# Designing a minibinder against a LytTR family regulator

The target is a LytTR family transcriptional regulator from Erysipelothrix sp., possibly just one domain of it. All structures and binding outcomes here come from computation, and none is measured.

Target sequence: MKINVIKDETMNEDEITVRVQKMTPEIQSWIEELNKTTLLGYRRGKAHHLDVNDCIFFETDDNGVYAHTHDAFYETKYKLYELESMLPSTFIRISKSGIVNMKQISALDQKLTSSRTVSFHNSPKIIYVSRKFYPLLKEKLAERSF

Starting design: SNPDVNVIVKATPFIDEDGELSIRIRLRFIKVGGKLTDKEFEEEREKITQQYAETAAKVVANN

The two are predicted to dock like this:
Amino acid sequence: MKINVIKDETMNEDEITVRVQKMTPEIQSWIEELNKTTLLGYRRGKAHHLDVNDCIFFETDDNGVYAHTHDAFYETKYKLYELESMLPSTFIRISKSGIVNMKQISALDQKLTSSRTVSFHNSPKIIYVSRKFYPLLKEKLAERSF
Amino acid sequence: SNPDVNVIVKATPFIDEDGELSIRIRLRFIKVGGKLTDKEFEEEREKITQQYAETAAKVVANN
Repeated sequence: MKINVIKDETMNEDEITVRVQKMTPEIQSWIEELNKTTLLGYRRGKAHHLDVNDCIFFETDDNGVYAHTHDAFYETKYKLYELESMLPSTFIRISKSGIVNMKQISALDQKLTSSRTVSFHNSPKIIYVSRKFYPLLKEKLAERSF
Repeated sequence: SNPDVNVIVKATPFIDEDGELSIRIRLRFIKVGGKLTDKEFEEEREKITQQYAETAAKVVANN
């Protein structure tokens, strides 16, 4: 059995390599669990470990930064810029106050006289997209390899 | 766990230089909230990495 640990001081990254005999179902499940990004969210005074893939967007207001799922929301202790650095590349900034999960988007809507909005699968929630970010978001969705 | 440190984990299978099947686990560490000194951050980083290495050793030993 061979395990190596490498520390990259310039990137705040560590690397572990481990040799395996074969790709068993247990090892596959372990890899899948390792690849889950989770964060702490708070609702009604209780802490929850949120799988970020279940989050549809993050939004901030005067009261804090909130993680939204399809039917609930949770307060987080992270700033939006911290979330940008920790979230998977499927998340994109859409305004000064919002980050959206592109995998969860069902529709973009823009009318000359109305706000630019994002809709989501299996949720009535919407989030507004700034004029600055809307063209980029539209472009990313059109070119995204899903 | 220390709420002032977050870790982002990416694990991928690969074939190493000797032609053997291996798992690469990359851990990226992020200071949250700004309370930790650089020394405290590095101590927590080392602790977390060691915990992942120990878990990896156990999983592989059982497979």

The 63-residue binder meets the target with two strands and a helix. Its second strand pairs with the target's backbone from N12 to V20, while binder I23 and I25 rest against the target helix bearing W30, I31 and L34. The first strand reaches target L34 and M86, and the binder's helix runs from target K7 and D14 to W30 and M1.

## Around target M86

The I30V substitution is predicted to be neutral with respect to affinity. Binder I30 lies against target M86, whereas the shorter valine makes no lasting contact, suggesting that this touch contributes little. The starting design stays.

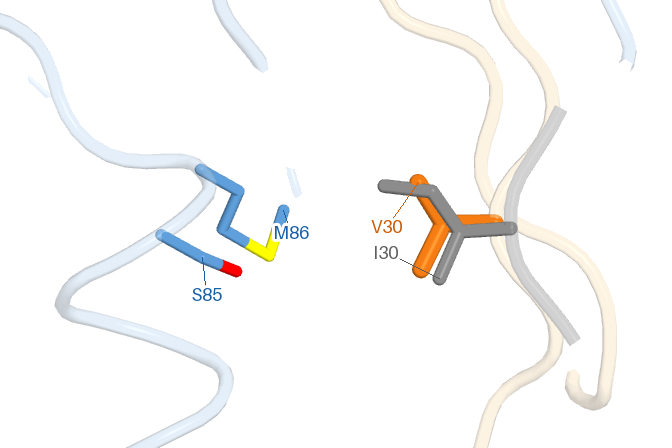
Binder I30V near target S85 and M86, with the old side chain gray, the new one orange and target residues blue. The close-ups each come from a single predicted structure, whose polar contacts are dashed; some don't hold up in repeat predictions, and the text doesn't count them.

Introduced into the starting design, N6K produces a gain in predicted binding. On the first strand, asparagine only grazes target T38, Y78 and M86. Lysine lays its long chain against M86 and hydrogen-bonds to the T38 backbone, while binder P3 gains a backbone hydrogen bond to target K77. Together these may secure this end of the interface. The mutant becomes the best design so far.

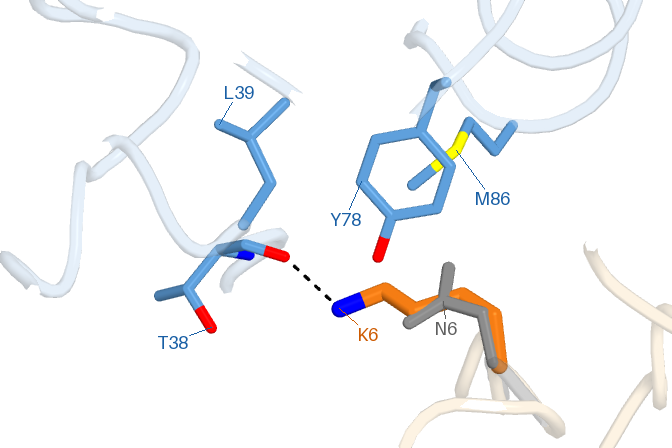
Binder N6K with target T38, L39, Y78 and M86.

## Along the paired strands

The computed affinity conferred by K6A+S22Y+I25L+N63Q about equals that of the best design so far. Binder A6 loses the hydrogen bond to target T38 but still touches M86, so that bond may be dispensable, unless other changes compensate. Binder Y22 adds packing against target V18 and R19, L25 keeps the isoleucine's contacts, and the terminal Q63 holds target T24 but releases E26. None is carried forward.

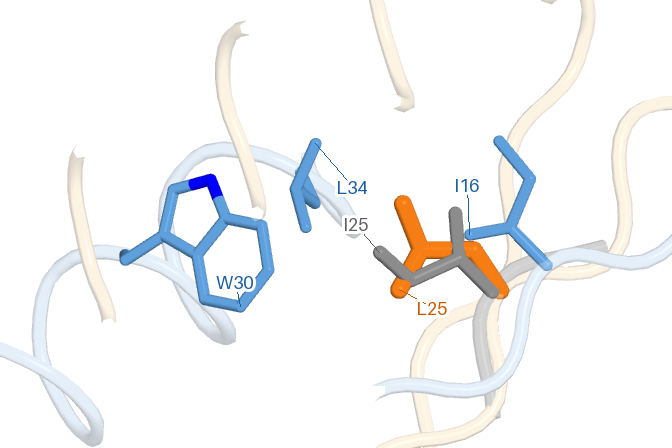
Binder I25L with target I16, W30 and L34.

The A11L+E20D+S22T+I30L combination reduces predicted affinity. Binder L11 spreads onto target W30 and I31, D20 forms a salt bridge with target R19, T22 stays marginal, and L30 shifts from target M86 to S85. Meanwhile binder V9 and I25 lose target L34. The bulkier L11 may crowd its neighbors off this patch, though no mutation is isolated, and the set is dropped.

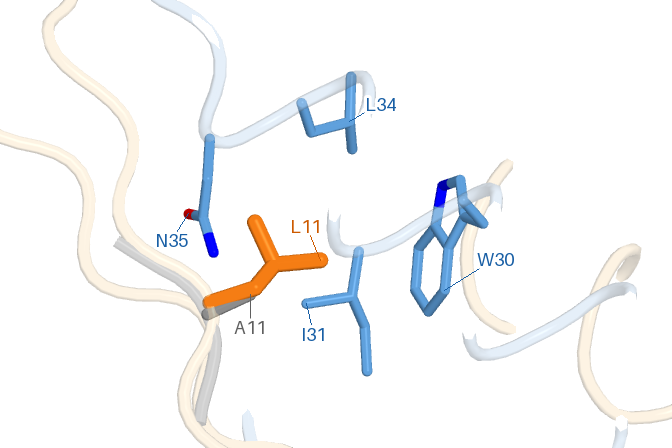
Binder A11L with target W30, I31, L34 and N35.

Introduced into the best design so far, L27R+R45W+T49M+V60L produces a loss in modelled binding. On the binder's helix, R45 forms a salt bridge with target D14 and T49 hydrogen-bonds to it. Tryptophan keeps a hydrogen bond to D14 but has no charge, and methionine turns to target K7, leaving D14 and I16. Binder R27 supplies a new bridge to D14, and L60 keeps the valine's partners. The original polar arrangement plausibly suits this aspartate better, and it stays.

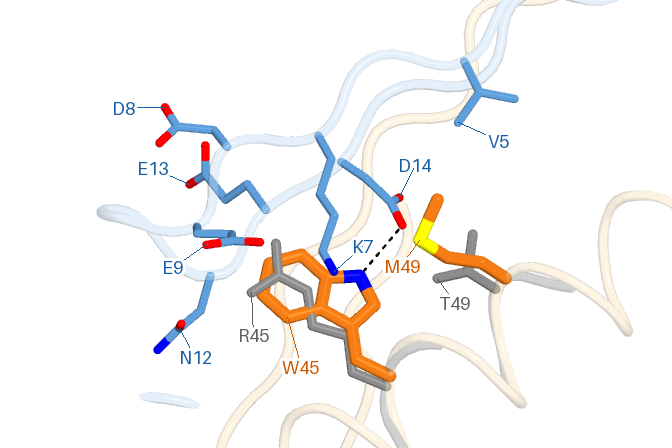
Binder R45W+T49M with target V5, K7, D8, E9, N12, E13 and D14.

The predicted affinity conferred by I25L alone roughly matches that of the best design so far. Leucine preserves the backbone pairing with target I16 and the packing against target W30 and L34. Either branched hydrocarbon seems to suit this site, and isoleucine remains.

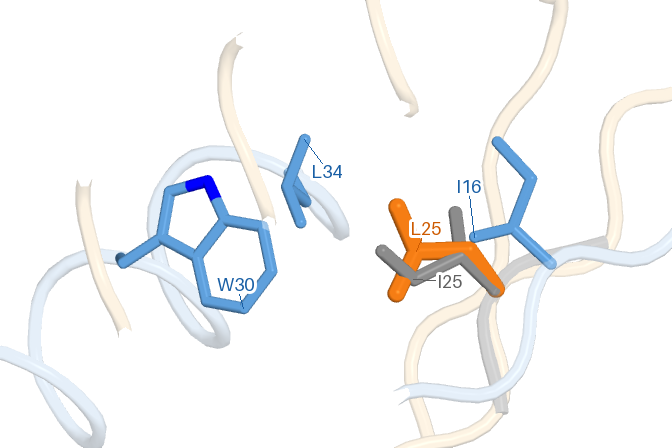
Binder I25L beside target I16, W30 and L34.

## The rim of the interface

The A61K substitution is expected to leave affinity essentially unchanged. Near the end of the binder's helix, both alanine and lysine merely brush target M1, so the added charge has no evident partner. It is not kept.

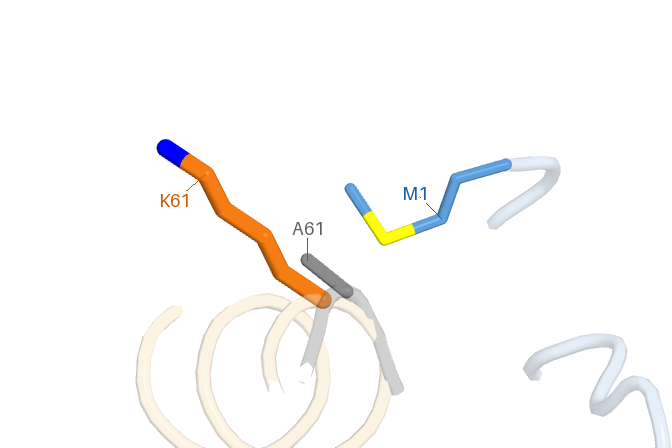
Binder A61K near target M1.

Placed in the best design so far, T37S produces no net change in predicted binding. Neither side chain at this binder loop position steadily touches the target, and threonine stays.

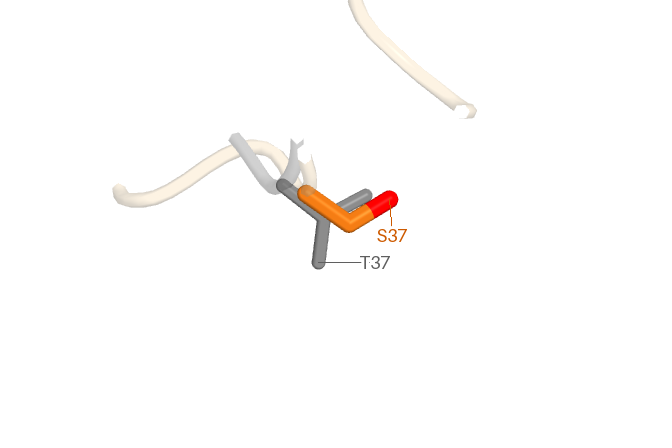
Binder T37S, with no target residue close enough to draw.

The modelled affinity with D16N is about level with that of the best design so far. Removing the charge breaks binder D16's salt bridge to target R19, and binder D18 loses its bridge too. Binder E20 forms one instead, suggesting that these acids can substitute for each other. D16 is retained.

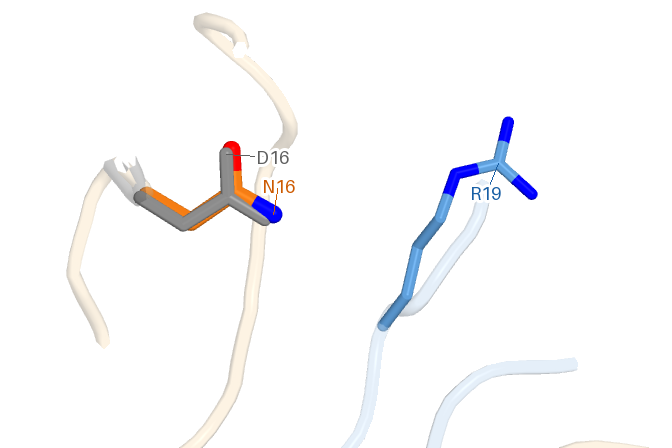
Binder D16N with target R19.

## Across the strands and helix

The I8Y+P13A+R24I+Y52L combination sharply reduces predicted affinity. Binder Y8 reaches target T37, L39 and Y78, but binder K6 loses target M86. Binder A13 largely withdraws from target M23, I24 cannot make the arginine's salt bridge to target E15, and L52 moves from target L34 to I16. Any of these could contribute, and all are discarded.

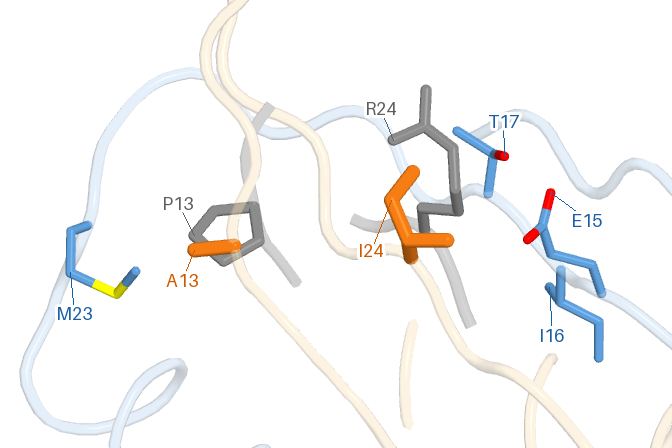
Binder R24I+P13A with target E15, I16, T17 and M23.

Introduced into the best design so far, E42D produces no appreciable change in computed binding. The shorter acid on the binder's helix gives up a salt bridge with target K7 and sits near the like-charged target E9. That bridge apparently matters little, and the mutation is not adopted.

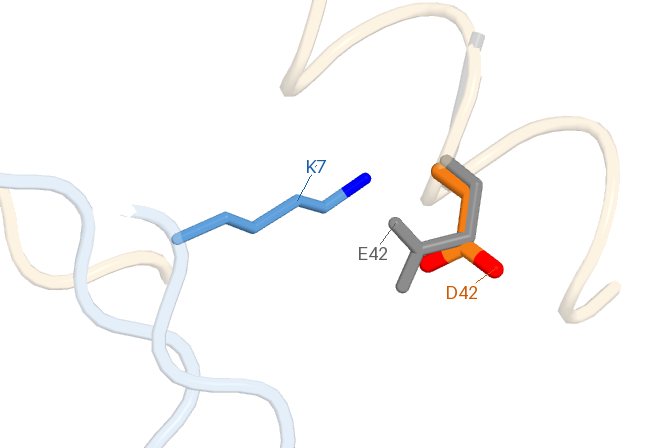
Binder E42D with target K7.

The predicted affinity conferred by I23T+I25E+V32I+Y52K falls far below that of the best design so far. The mutant has no reliable docked arrangement, so its contacts are unknown. Previously, binder I23, I25 and Y52 together covered target V18, W30, I31 and L34, while loop residue V32 touched target Y78. Putting polar and charged groups against that hydrophobic patch is a likely cause, since burying them means stripping away water. The set is dropped.

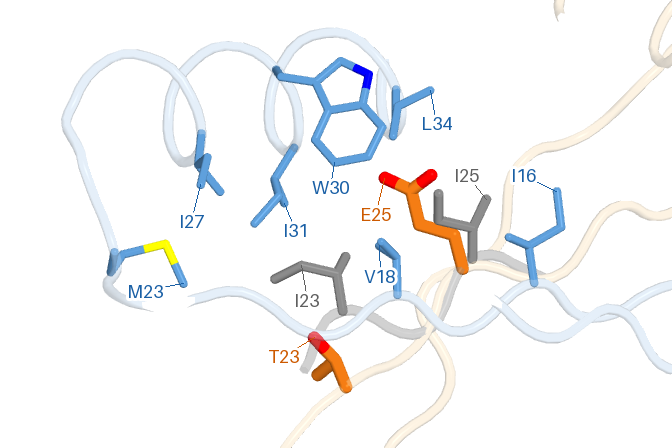
Binder I23T+I25E laid onto the earlier design's pose, with target I16, V18, M23, I27, W30, I31 and L34.

The I8V+I25L+I30V+K31P combination enhances predicted affinity. Binder V8 keeps target M86, L25 keeps target W30 and L34, and V30 touches both target S85 and M86. Binder P31, like the lysine before it, scarcely meets target E82. I25L and I30V were each neutral alone in earlier designs, which points to I8V, K31P or a joint effect. Proline might stiffen the end of the second strand, but the contacts offer no clear explanation. All four mutations join N6K in the new best design so far.

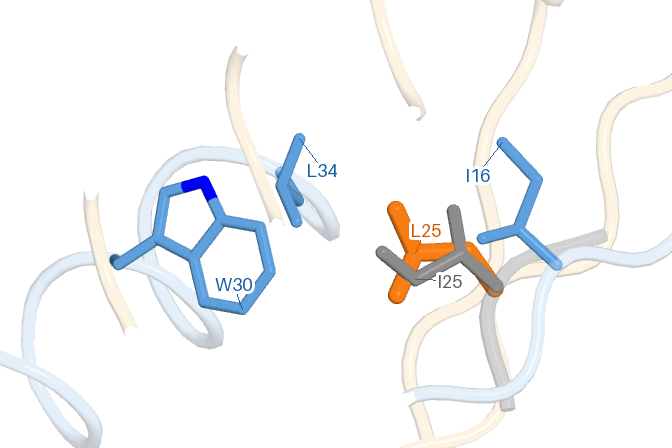
Binder I25L against target I16, W30 and L34.

Introduced into this design, I23M+L25T+T49R+A53F produces a large loss in predicted binding. The model cannot place the mutant with confidence. Binder I23 had rested on target V18 and I31, where methionine is longer and more flexible, and threonine makes binder position 25 smaller and more polar. Arginine and phenylalanine add bulk where binder T49 and A53 faced target I16. Poorer hydrophobic cover and crowding are both plausible, and none of the mutations is kept.

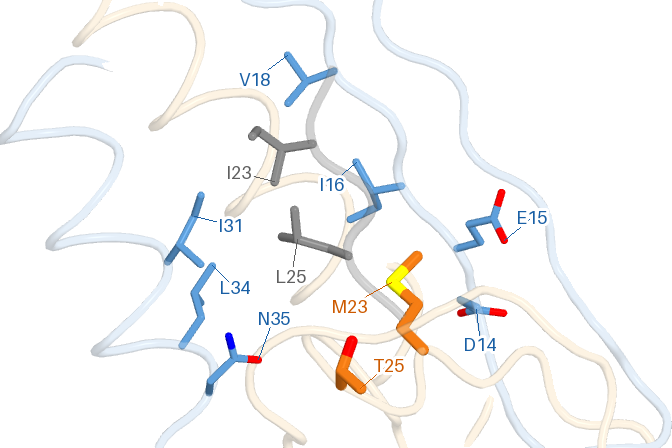
Binder I23M+L25T laid onto the earlier design's pose, with target D14, E15, I16, V18, I31, L34 and N35.

## Beside target S85 and M86

The expected affinity conferred by R28N about equals that of the best design so far. On the binder's second strand, asparagine loses the packing against target E13 but keeps the hydrogen bond to the target S85 backbone. A neutral polar group appears sufficient, though R28 stays.

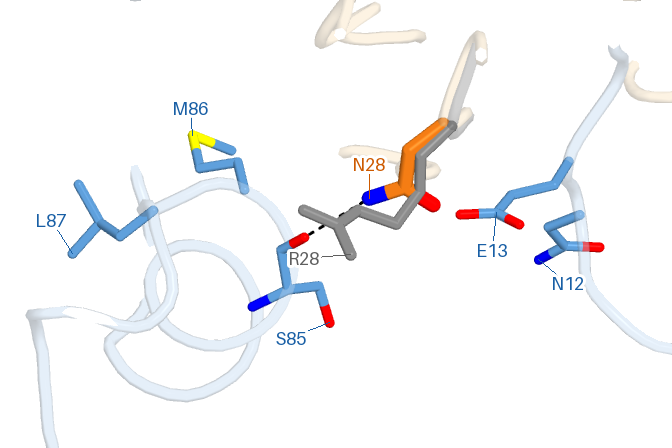
Binder R28N with target N12, E13, S85, M86 and L87.

The V8A substitution greatly reduces predicted affinity. Alanine still touches target M86, so the contacts alone do not account for the drop. A lone methyl group may leave a gap that valine or isoleucine fills, or support the binder's strand less well. V8 is retained.

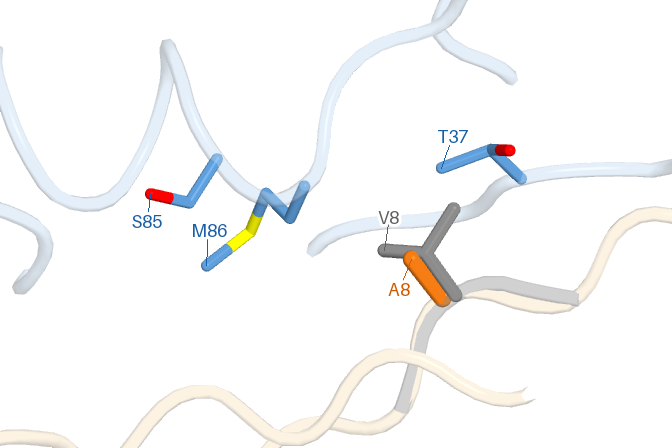
Binder V8A with target T37, S85 and M86.

## What the target asks of a binder

The best design overall carries N6K+I8V+I25L+I30V+K31P. It is predicted to bind far better than the starting design, with a confidently modelled interface.

Final design: SNPDVKVVVKATPFIDEDGELSIRLRLRFVPVGGKLTDKEFEEEREKITQQYAETAAKVVANN

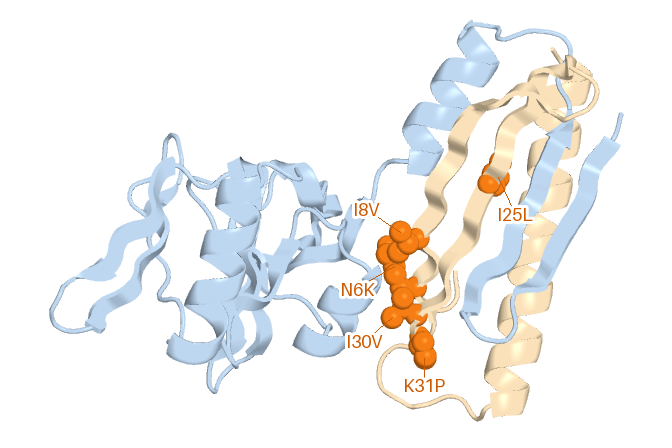
The final complex, with the target pale blue, the binder pale orange and side chains that differ from the start as orange spheres.

The predictions favor a binder strand paired with the target's N12 to V20 stretch, with hydrophobic side chains covering target V18, W30, I31 and L34. That means isoleucine at binder position 23 and leucine or isoleucine at 25, alongside A11 and Y52. Beside target M86, they favor a medium, branched side chain at binder position 8, lysine over asparagine at 6, and valine or isoleucine at 30, with P31 part of the preferred combination. They also support keeping binder R45 and T49 at target D14, and R24 at target E15, although these were changed only in groups.

Binder positions 16, 28, 37, 42 and 61 tolerate the substitutions tried. The clearest thing to avoid is shrinking position 8 to alanine. Combined mutations also argue against polar residues at 23 and 25, and against extra bulk at 8, 11, 49 or 53, even where it adds contacts.